# Shaping a minibinder against a DUF3303 protein

The target is a DUF3303 domain-containing protein from Desulfobotulus, and the sequence used here may represent a single domain of it. The binder is a helical minibinder of 94 residues. All structures and binding effects described here come from prediction rather than measurement.

Target sequence: MQNIEIIRICAFNEASREEAVIKAREVIETCHNGGEGVAIWTSTDQSTDMLILLKRKGDIPIKSYSMEGLQIADYFSRFGWISHSLWQDIAPMEEKTSG

Starting binder sequence: SSELARVVRAIIEAAERGDSDALDNLLRRAGRLFYDEGVPARALNEAFGGVPPGSESVTKEAVRELLERLGVDPNMSEEEIEEALRRFMERARQ

The site on the target spans strands, helices and loops. The strands supply Arg8, Cys10, Asp49 and the stretch from Gly80 to Ser83, which includes Trp81. The helices supply Ser16, Ser77 and Arg78, and the loops add Phe12, Asn13, Gln46 and Thr48.

The starting binder meets this surface mainly through its second and third helices. On helix 2, Arg28 forms a salt bridge with target Asp49 and a hydrogen bond with Thr48, while Tyr35 rests against target Phe12. On helix 3, Ala41 and Leu44 also contact target Phe12, Asn45 hydrogen bonds to the target backbone, and Phe48 lies against target Trp81. Pro53, in the following binder loop, touches the same tryptophan.

Each mutant is built from the current lead, initially the starting binder, and compared with it. Mutations always refer to binder residues.

## The contacts with target Phe12 and Trp81

The first mutant combines Tyr35Phe and Ala41Met, and predicted affinity falls. In the lead, both positions contact target Phe12, and Ala41 also meets target Arg78. One mutation removes a hydroxyl group, while the other replaces a methyl group with a long, flexible side chain. Crowding at position 41 is plausible, but the mutant has no reliably modelled complex and the two effects cannot be separated. The starting binder remains the lead.

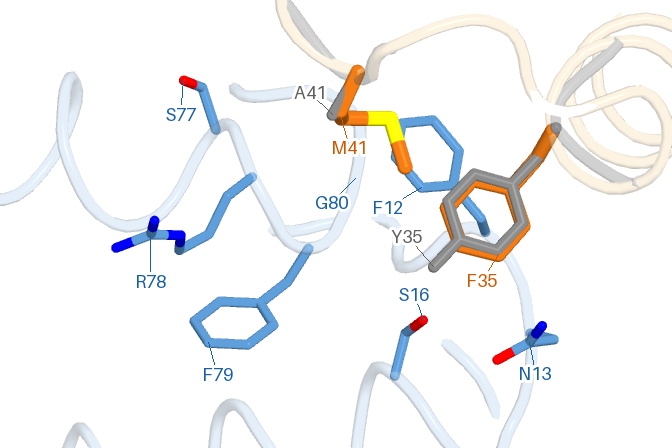
Tyr35Phe and Ala41Met are overlaid on the lead's pose, with old side chains in gray, new ones in orange and target residues, including Phe12 and Arg78, in blue. Throughout, dashed lines are the polar contacts of just the one model drawn; the text counts only contacts that most of the models share.

With Phe48Tyr alone, predicted affinity rises. Both rings lie against target Trp81, so the mutation preserves an aromatic contact on helix 3 while adding a hydroxyl group. No new hydrogen bond to the target appears, and the contacts leave the gain unexplained, although a polar tip may suit a ring edge that meets water. Tyr48 is carried forward in the new lead.

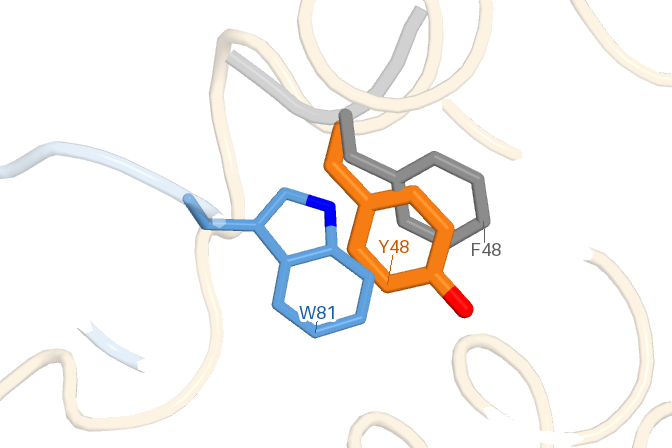
Phe48Tyr is shown beside target Trp81.

When Tyr35Gly is paired with Glu56Gly, predicted affinity falls sharply. Tyr35 covers target Phe12 in the lead, whereas Glu56 sits in a loop with no lasting target contact. The mutant cannot be placed on the target with confidence. Glycine removes the whole ring at position 35 and tends to destabilize helices, either of which could matter, but the loop mutation may also contribute. Neither is kept.

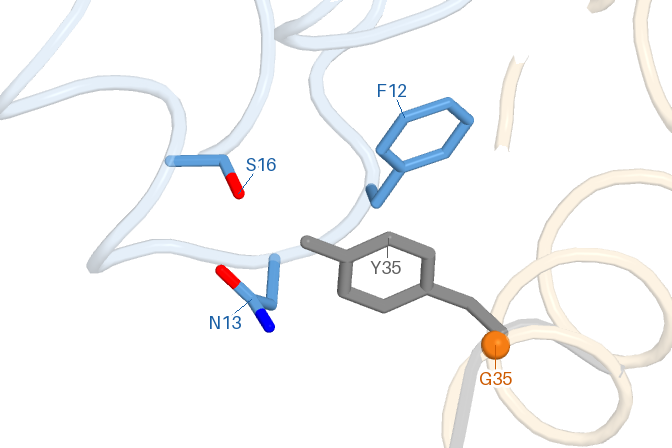
Tyr35Gly is overlaid on the lead's pose near target Phe12, Asn13 and Ser16.

## Helices 2 and 3 and the adjoining loop

Arg28Lys together with Gly54Ser brings a large fall in predicted affinity. In the current lead, Arg28 contacts target Cys10, hydrogen bonds to Thr48 and pairs with Asp49, while the binder's Gly54 only grazes target Arg8. Lysine keeps the positive charge but lacks the reach and the flat, hydrogen-bonding guanidinium group of arginine. Serine, meanwhile, allows fewer backbone conformations than glycine. Without a dependable pose, both explanations remain open, and the lead is unchanged.

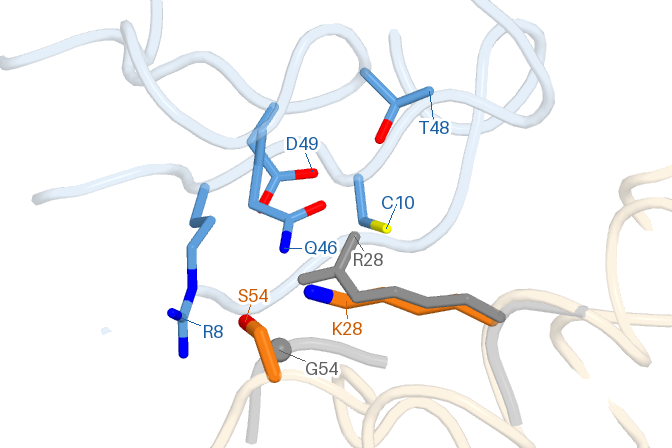
Arg28Lys and Gly54Ser are superimposed on the lead's pose near target Arg8, Cys10, Thr48 and Asp49.

The next mutant carries Tyr35Phe and Gly49Arg, and its predicted affinity falls steeply. Tyr35 contacts target Phe12 in the lead, and Gly49, just beyond helix 3, has no steady partner on the target. The mutant's binding mode is uncertain. Glycine at the end of a helix often helps the chain turn, so arginine might disturb the binder's own shape, though the missing hydroxyl at position 35 could share the responsibility. The mutant is set aside.

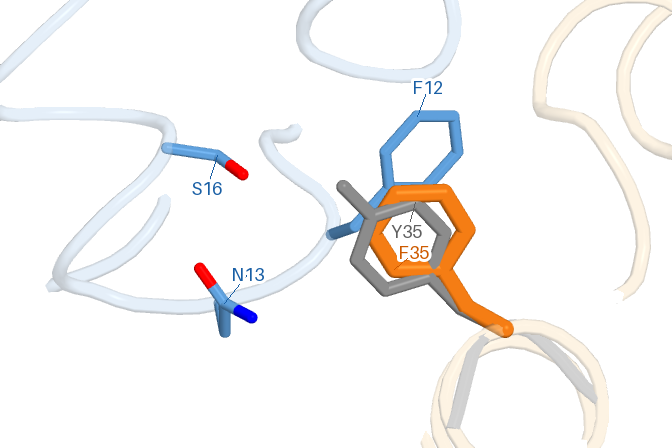
Tyr35Phe is laid over the lead's pose beside target Phe12, Asn13 and Ser16.

Combining Arg42Leu with Tyr48Phe makes predicted affinity fall. On helix 3, Arg42 brushes target Asp74, and leucine gives up that marginal contact. Phe48 still meets target Trp81. Because the earlier single mutation favors tyrosine over phenylalanine here, the reversion probably accounts for at least part of the loss. The lead retains Arg42 and Tyr48.

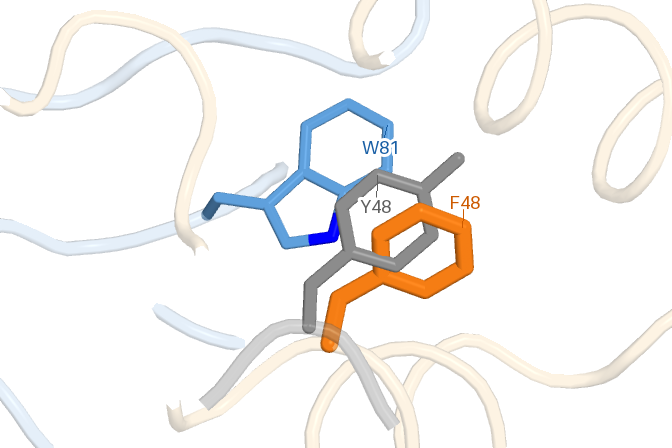
Tyr48Phe is shown against target Trp81.

For Asp36Glu with Pro52Leu, predicted affinity rises. Asp36 on helix 2 has no consistent target contact, but glutamate, longer by a methylene group, just reaches target Asn13. In the loop, Pro52 lightly touches target Trp81 and Ile82, and leucine extends that light contact to Ser83. Binder Tyr35 also gains contact with target Asn13. Better reach at the margins of the site may explain the gain, though neither mutation can be credited separately. Both enter the lead.

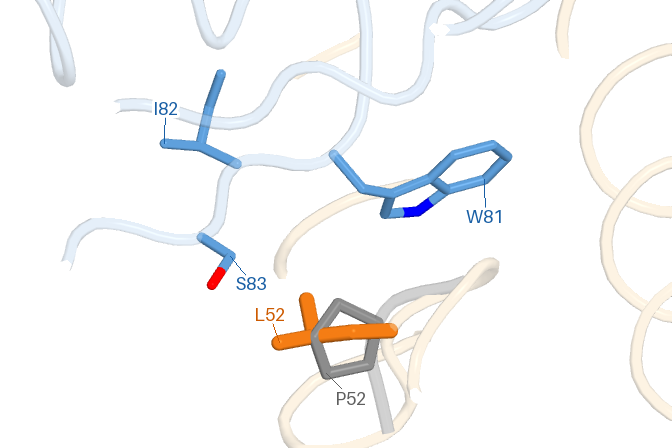
Pro52Leu appears alongside target Trp81, Ile82 and Ser83.

Arg42Glu and Leu44Ile are introduced together on helix 3, and predicted affinity rises substantially. Leu44 contacts target Phe12, whereas Ile44 contacts both Phe12 and Trp81. The side chains are isomers, so the different branch point may let isoleucine fit against both aromatic residues without added bulk. Position 42 makes no steady target contact before or after, but reversing its charge could alter longer-range electrostatics or helix stability, so the gain belongs to the pair. Binder Arg28 loses its contact with target Cys10 in the process. Both mutations join the current lead.

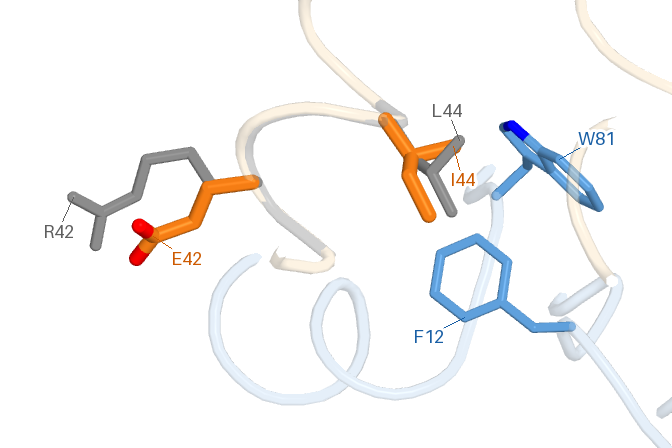
Leu44Ile and Arg42Glu are shown with target Phe12 and Trp81.

## Binder position 48 and the face of helix 2

With Arg28Ala and Tyr48Lys, predicted affinity falls sharply. Alanine cannot maintain the bonds to target Thr48 and Asp49, and the binder settles into a shifted pose in which Ala28 meets target Cys10 and Trp81. Binder Lys48 and Leu27 also lie against that tryptophan. Binder Arg32 leaves target Asn13 to hydrogen bond with Thr48 and the backbone of Ala11, while binder Glu36 loses the hydrogen bond it makes to Asn13 in the lead, and Ile44 separates from target Trp81. The new contacts apparently do not compensate for the old ones, and the lead stands.

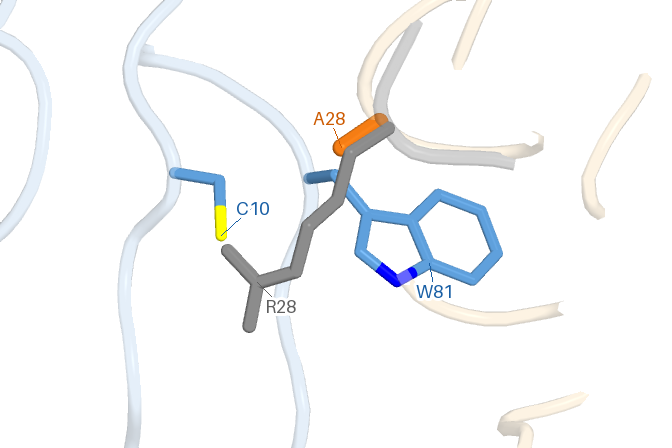
Arg28Ala is shown near target Cys10 and Trp81, with the lead superimposed on the mutant's pose.

The single mutation Tyr48Leu produces a large fall in predicted affinity. Leucine still contacts target Trp81, and there is even added packing elsewhere, between binder Arg28 and target Cys10 and between binder Leu52 and target Trp81 and Ser83. However, the hydrogen bond from Glu36 to target Asn13 disappears. Hydrophobicity alone therefore seems insufficient at position 48, where a flat ring probably matches the tryptophan better than a branched aliphatic group. Tyr48 stays.

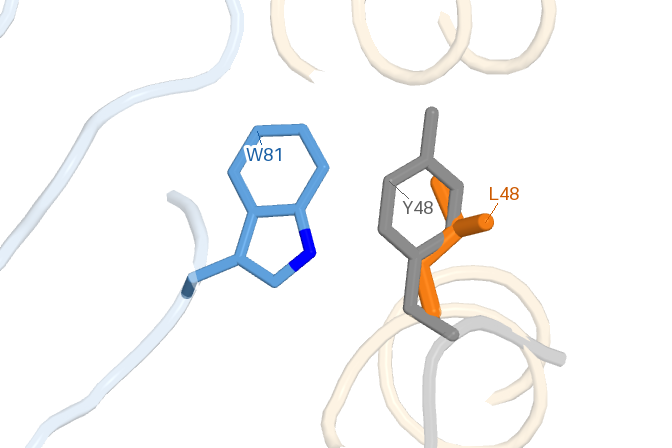
Tyr48Leu is drawn next to target Trp81.

In the mutant bearing Tyr35Arg and Tyr48Glu, predicted affinity falls greatly. The lead's tyrosines rest on target Phe12 and Trp81, respectively, and no trustworthy complex emerges once both are replaced. Charged groups are costly to remove from water, which probably makes them poor substitutes against these aromatic surfaces. Neither mutation is retained.

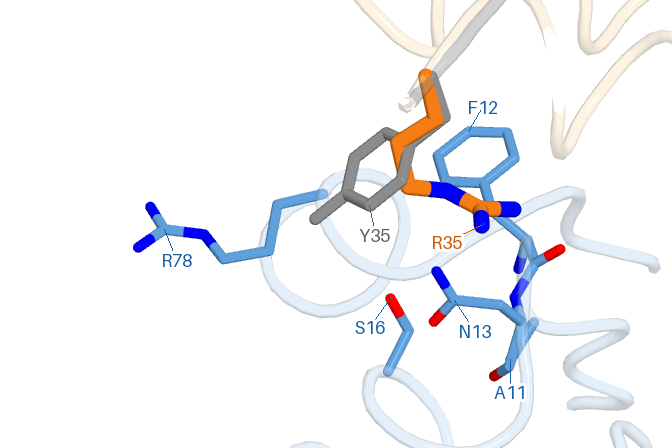
Tyr35Arg is overlaid on the lead's pose near target Phe12, Asn13 and Arg78.

At the same positions, Tyr35Phe and Tyr48Phe cause predicted affinity to fall. Phe35 keeps the contact with target Phe12 and adds Asn13, Phe48 remains against target Trp81, and binder Leu52 settles more closely on target Ser83. The loss is smaller than with the charged pair, consistent with the rings preserving much of the fit. It also agrees with the earlier preference for Tyr48, so it does not establish a separate role for the hydroxyl of Tyr35. The lead keeps both tyrosines.

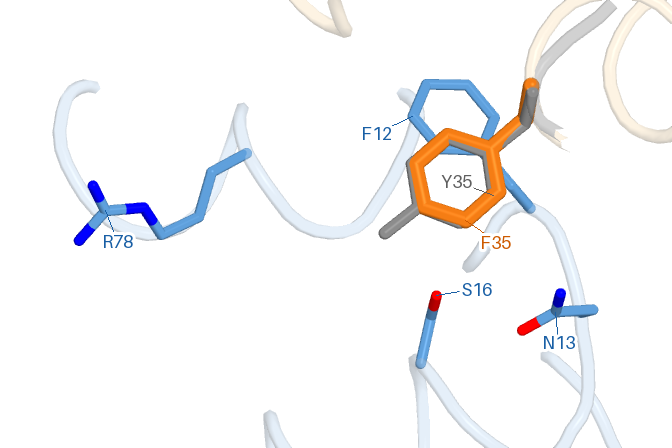
Tyr35Phe is shown among target Phe12, Asn13, Ser16 and Arg78.

When Glu3Ala accompanies Tyr48Phe, predicted affinity falls steeply. Position 3 lies on helix 1 and has no stable target contact in either form. Phe48 stays on target Trp81 and binder Leu52 packs more closely against it, but Glu36 loses its hydrogen bond to target Asn13. These changes do not clearly explain so large a loss, and an indirect effect of Glu3Ala on the binder is possible. The mutant is not carried forward.

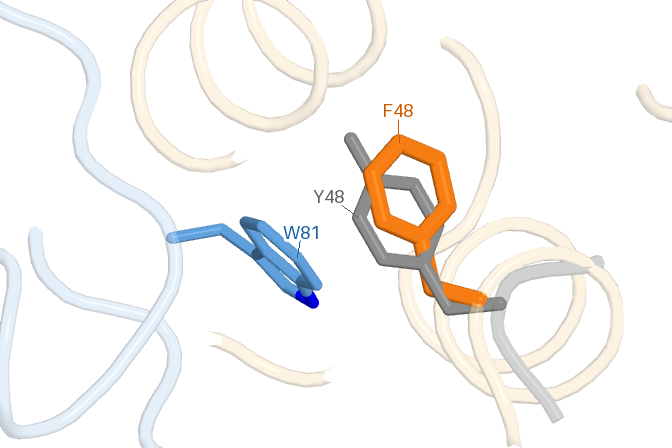
Tyr48Phe appears beside target Trp81, with the lead laid over the mutant's pose.

Glu36Asp plus Tyr48Lys gives a large fall in predicted affinity. In the lead, Glu36 hydrogen bonds to target Asn13 and Tyr48 lies against target Trp81. The shorter aspartate may not reach its partner, and lysine offers no ring to the tryptophan. These remain inferences because the mutant's placement is unreliable, and the lead does not change.

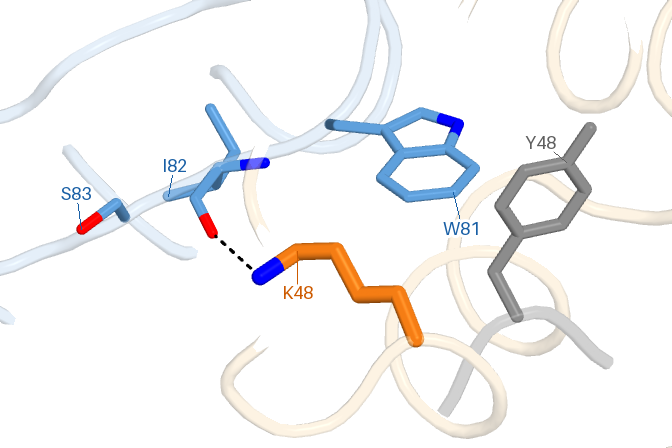
Tyr48Lys is shown with target Trp81, Ile82 and Ser83.

With Tyr35Phe and Tyr48Arg, predicted affinity falls far below that of the lead. The mutations alter the partners of target Phe12 and Trp81, and the resulting complex is too uncertain to interpret. Arginine can stack on tryptophan through a cation–π interaction, yet this mutant fares worse than the one pairing Tyr35Phe with Tyr48Phe. That comparison suggests a preference for a neutral aromatic ring at position 48. Both tyrosines remain in the lead.

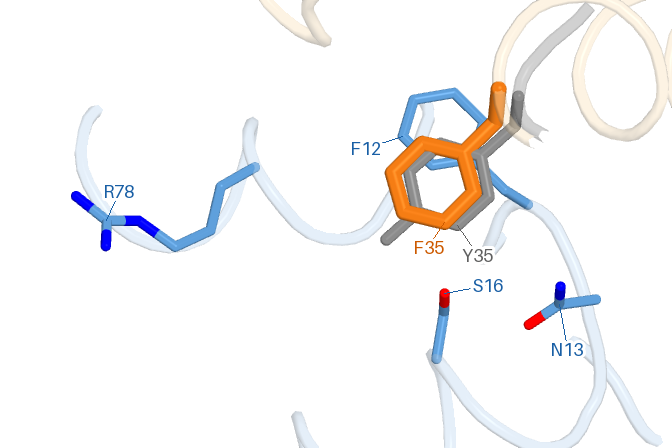
Tyr35Phe is drawn near target Phe12, Asn13, Ser16 and Arg78.

## The surfaces around target Asp49, Phe12 and Arg78

Arg28Trp is combined with Ile44Val, and predicted affinity falls sharply. In the lead, Arg28 bonds to target Thr48 and Asp49, although it also sits near the like charge of target Arg8. Tryptophan would remove that repulsion but cannot form the salt bridge. Valine shortens the side chain that spans target Phe12 and Trp81. No well-defined pose is available to distinguish these possible costs, and both mutations are dropped.

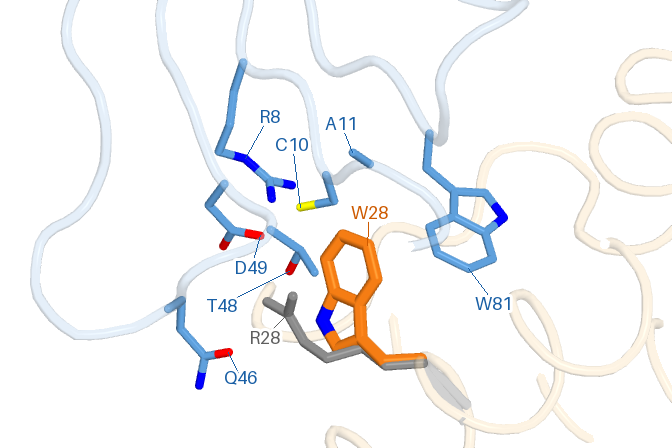
Arg28Trp is superimposed on the lead's pose near target Arg8, Cys10, Thr48, Asp49 and Trp81.

On its own, Ala41Ile makes predicted affinity fall steeply. The alanine methyl group on helix 3 fits against target Phe12 and Arg78, and the isoleucine mutant has no convincing docked arrangement. A likely interpretation is that the helix approaches the target too closely here to accept a large, branched side chain. Isoleucine is also less favorable in helices than alanine. Ala41 is retained.

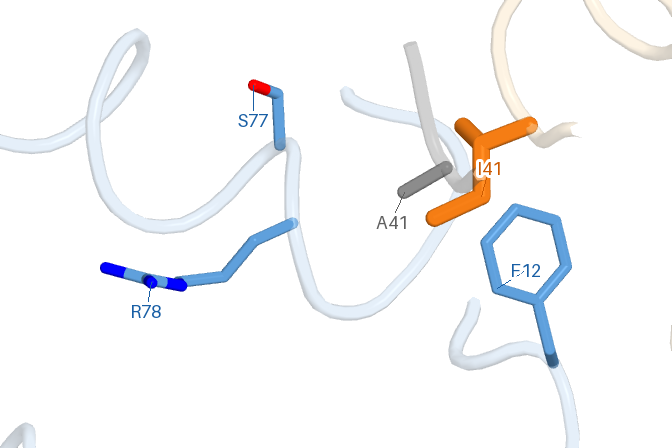
Ala41Ile is overlaid on the lead's pose beside target Phe12, Ser77 and Arg78.

For Ala41Val with Leu52Arg, predicted affinity falls by a wide margin. Valine keeps the contacts with target Phe12 and Arg78, and Arg52 replaces the light touch of leucine with a hydrogen bond to the backbone of target Ile82. However, binder Asn45 loses its hydrogen bond to the backbone of target Gly80. Extra bulk at position 41 may disturb Asn45, one helical turn away, although an effect of Arg52 cannot be excluded. The lead is unchanged.

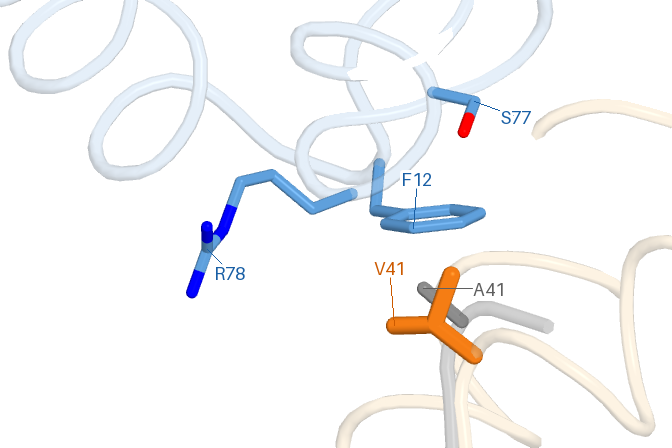
Ala41Val is shown with target Phe12, Ser77 and Arg78.

## The interface as a whole

The best design is the lead established by Arg42Glu and Leu44Ile, which also carries Phe48Tyr, Asp36Glu and Pro52Leu. Its predicted affinity is far above that of the starting binder, and its interface is modelled with confidence.

Final binder sequence: SSELARVVRAIIEAAERGDSDALDNLLRRAGRLFYEEGVPAEAINEAYGGVLPGSESVTKEAVRELLERLGVDPNMSEEEIEEALRRFMERARQ

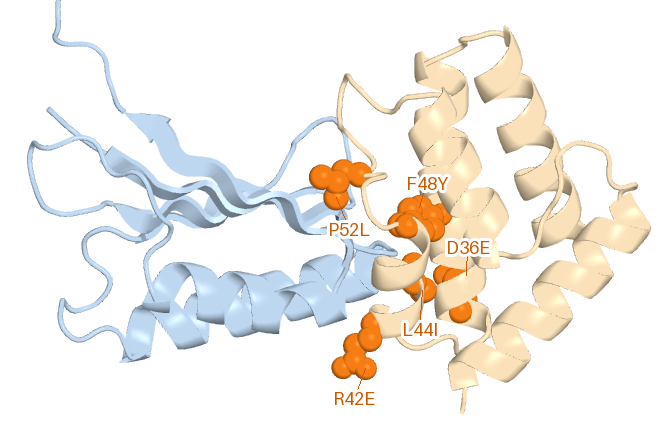
The final complex is shown with the target in pale blue, the binder in pale orange and the side chains that differ from the start as orange spheres.

The predictions favor a binder that fits closely around target Phe12 and Trp81. The clearest evidence comes from single mutations: binder position 48 prefers tyrosine to phenylalanine or leucine, and position 41 prefers a small alanine to isoleucine. Paired mutations also support an aromatic residue at position 35, with tyrosine the retained choice, and an isoleucine at position 44 that reaches both target rings.

Around this center, the favored binder places Arg28 against target Thr48 and Asp49, and Glu36 within reach of target Asn13. Binder Asn45 hydrogen bonds to the backbone of target Ser77 and Gly80, Arg32 contacts target Asn13, and Pro53 contacts target Trp81, although these binder positions are untested by mutation. Binder Glu42 and Leu52 belong to favorable pairs, but their individual contributions are unknown.

The predictions argue against added bulk at position 41, charged or aliphatic replacements for Tyr48, and combinations that remove Arg28 or the ring at position 35. Extra contacts at the margins do not by themselves raise predicted affinity, and appear most useful when the aromatic packing and the surrounding polar bonds stay intact.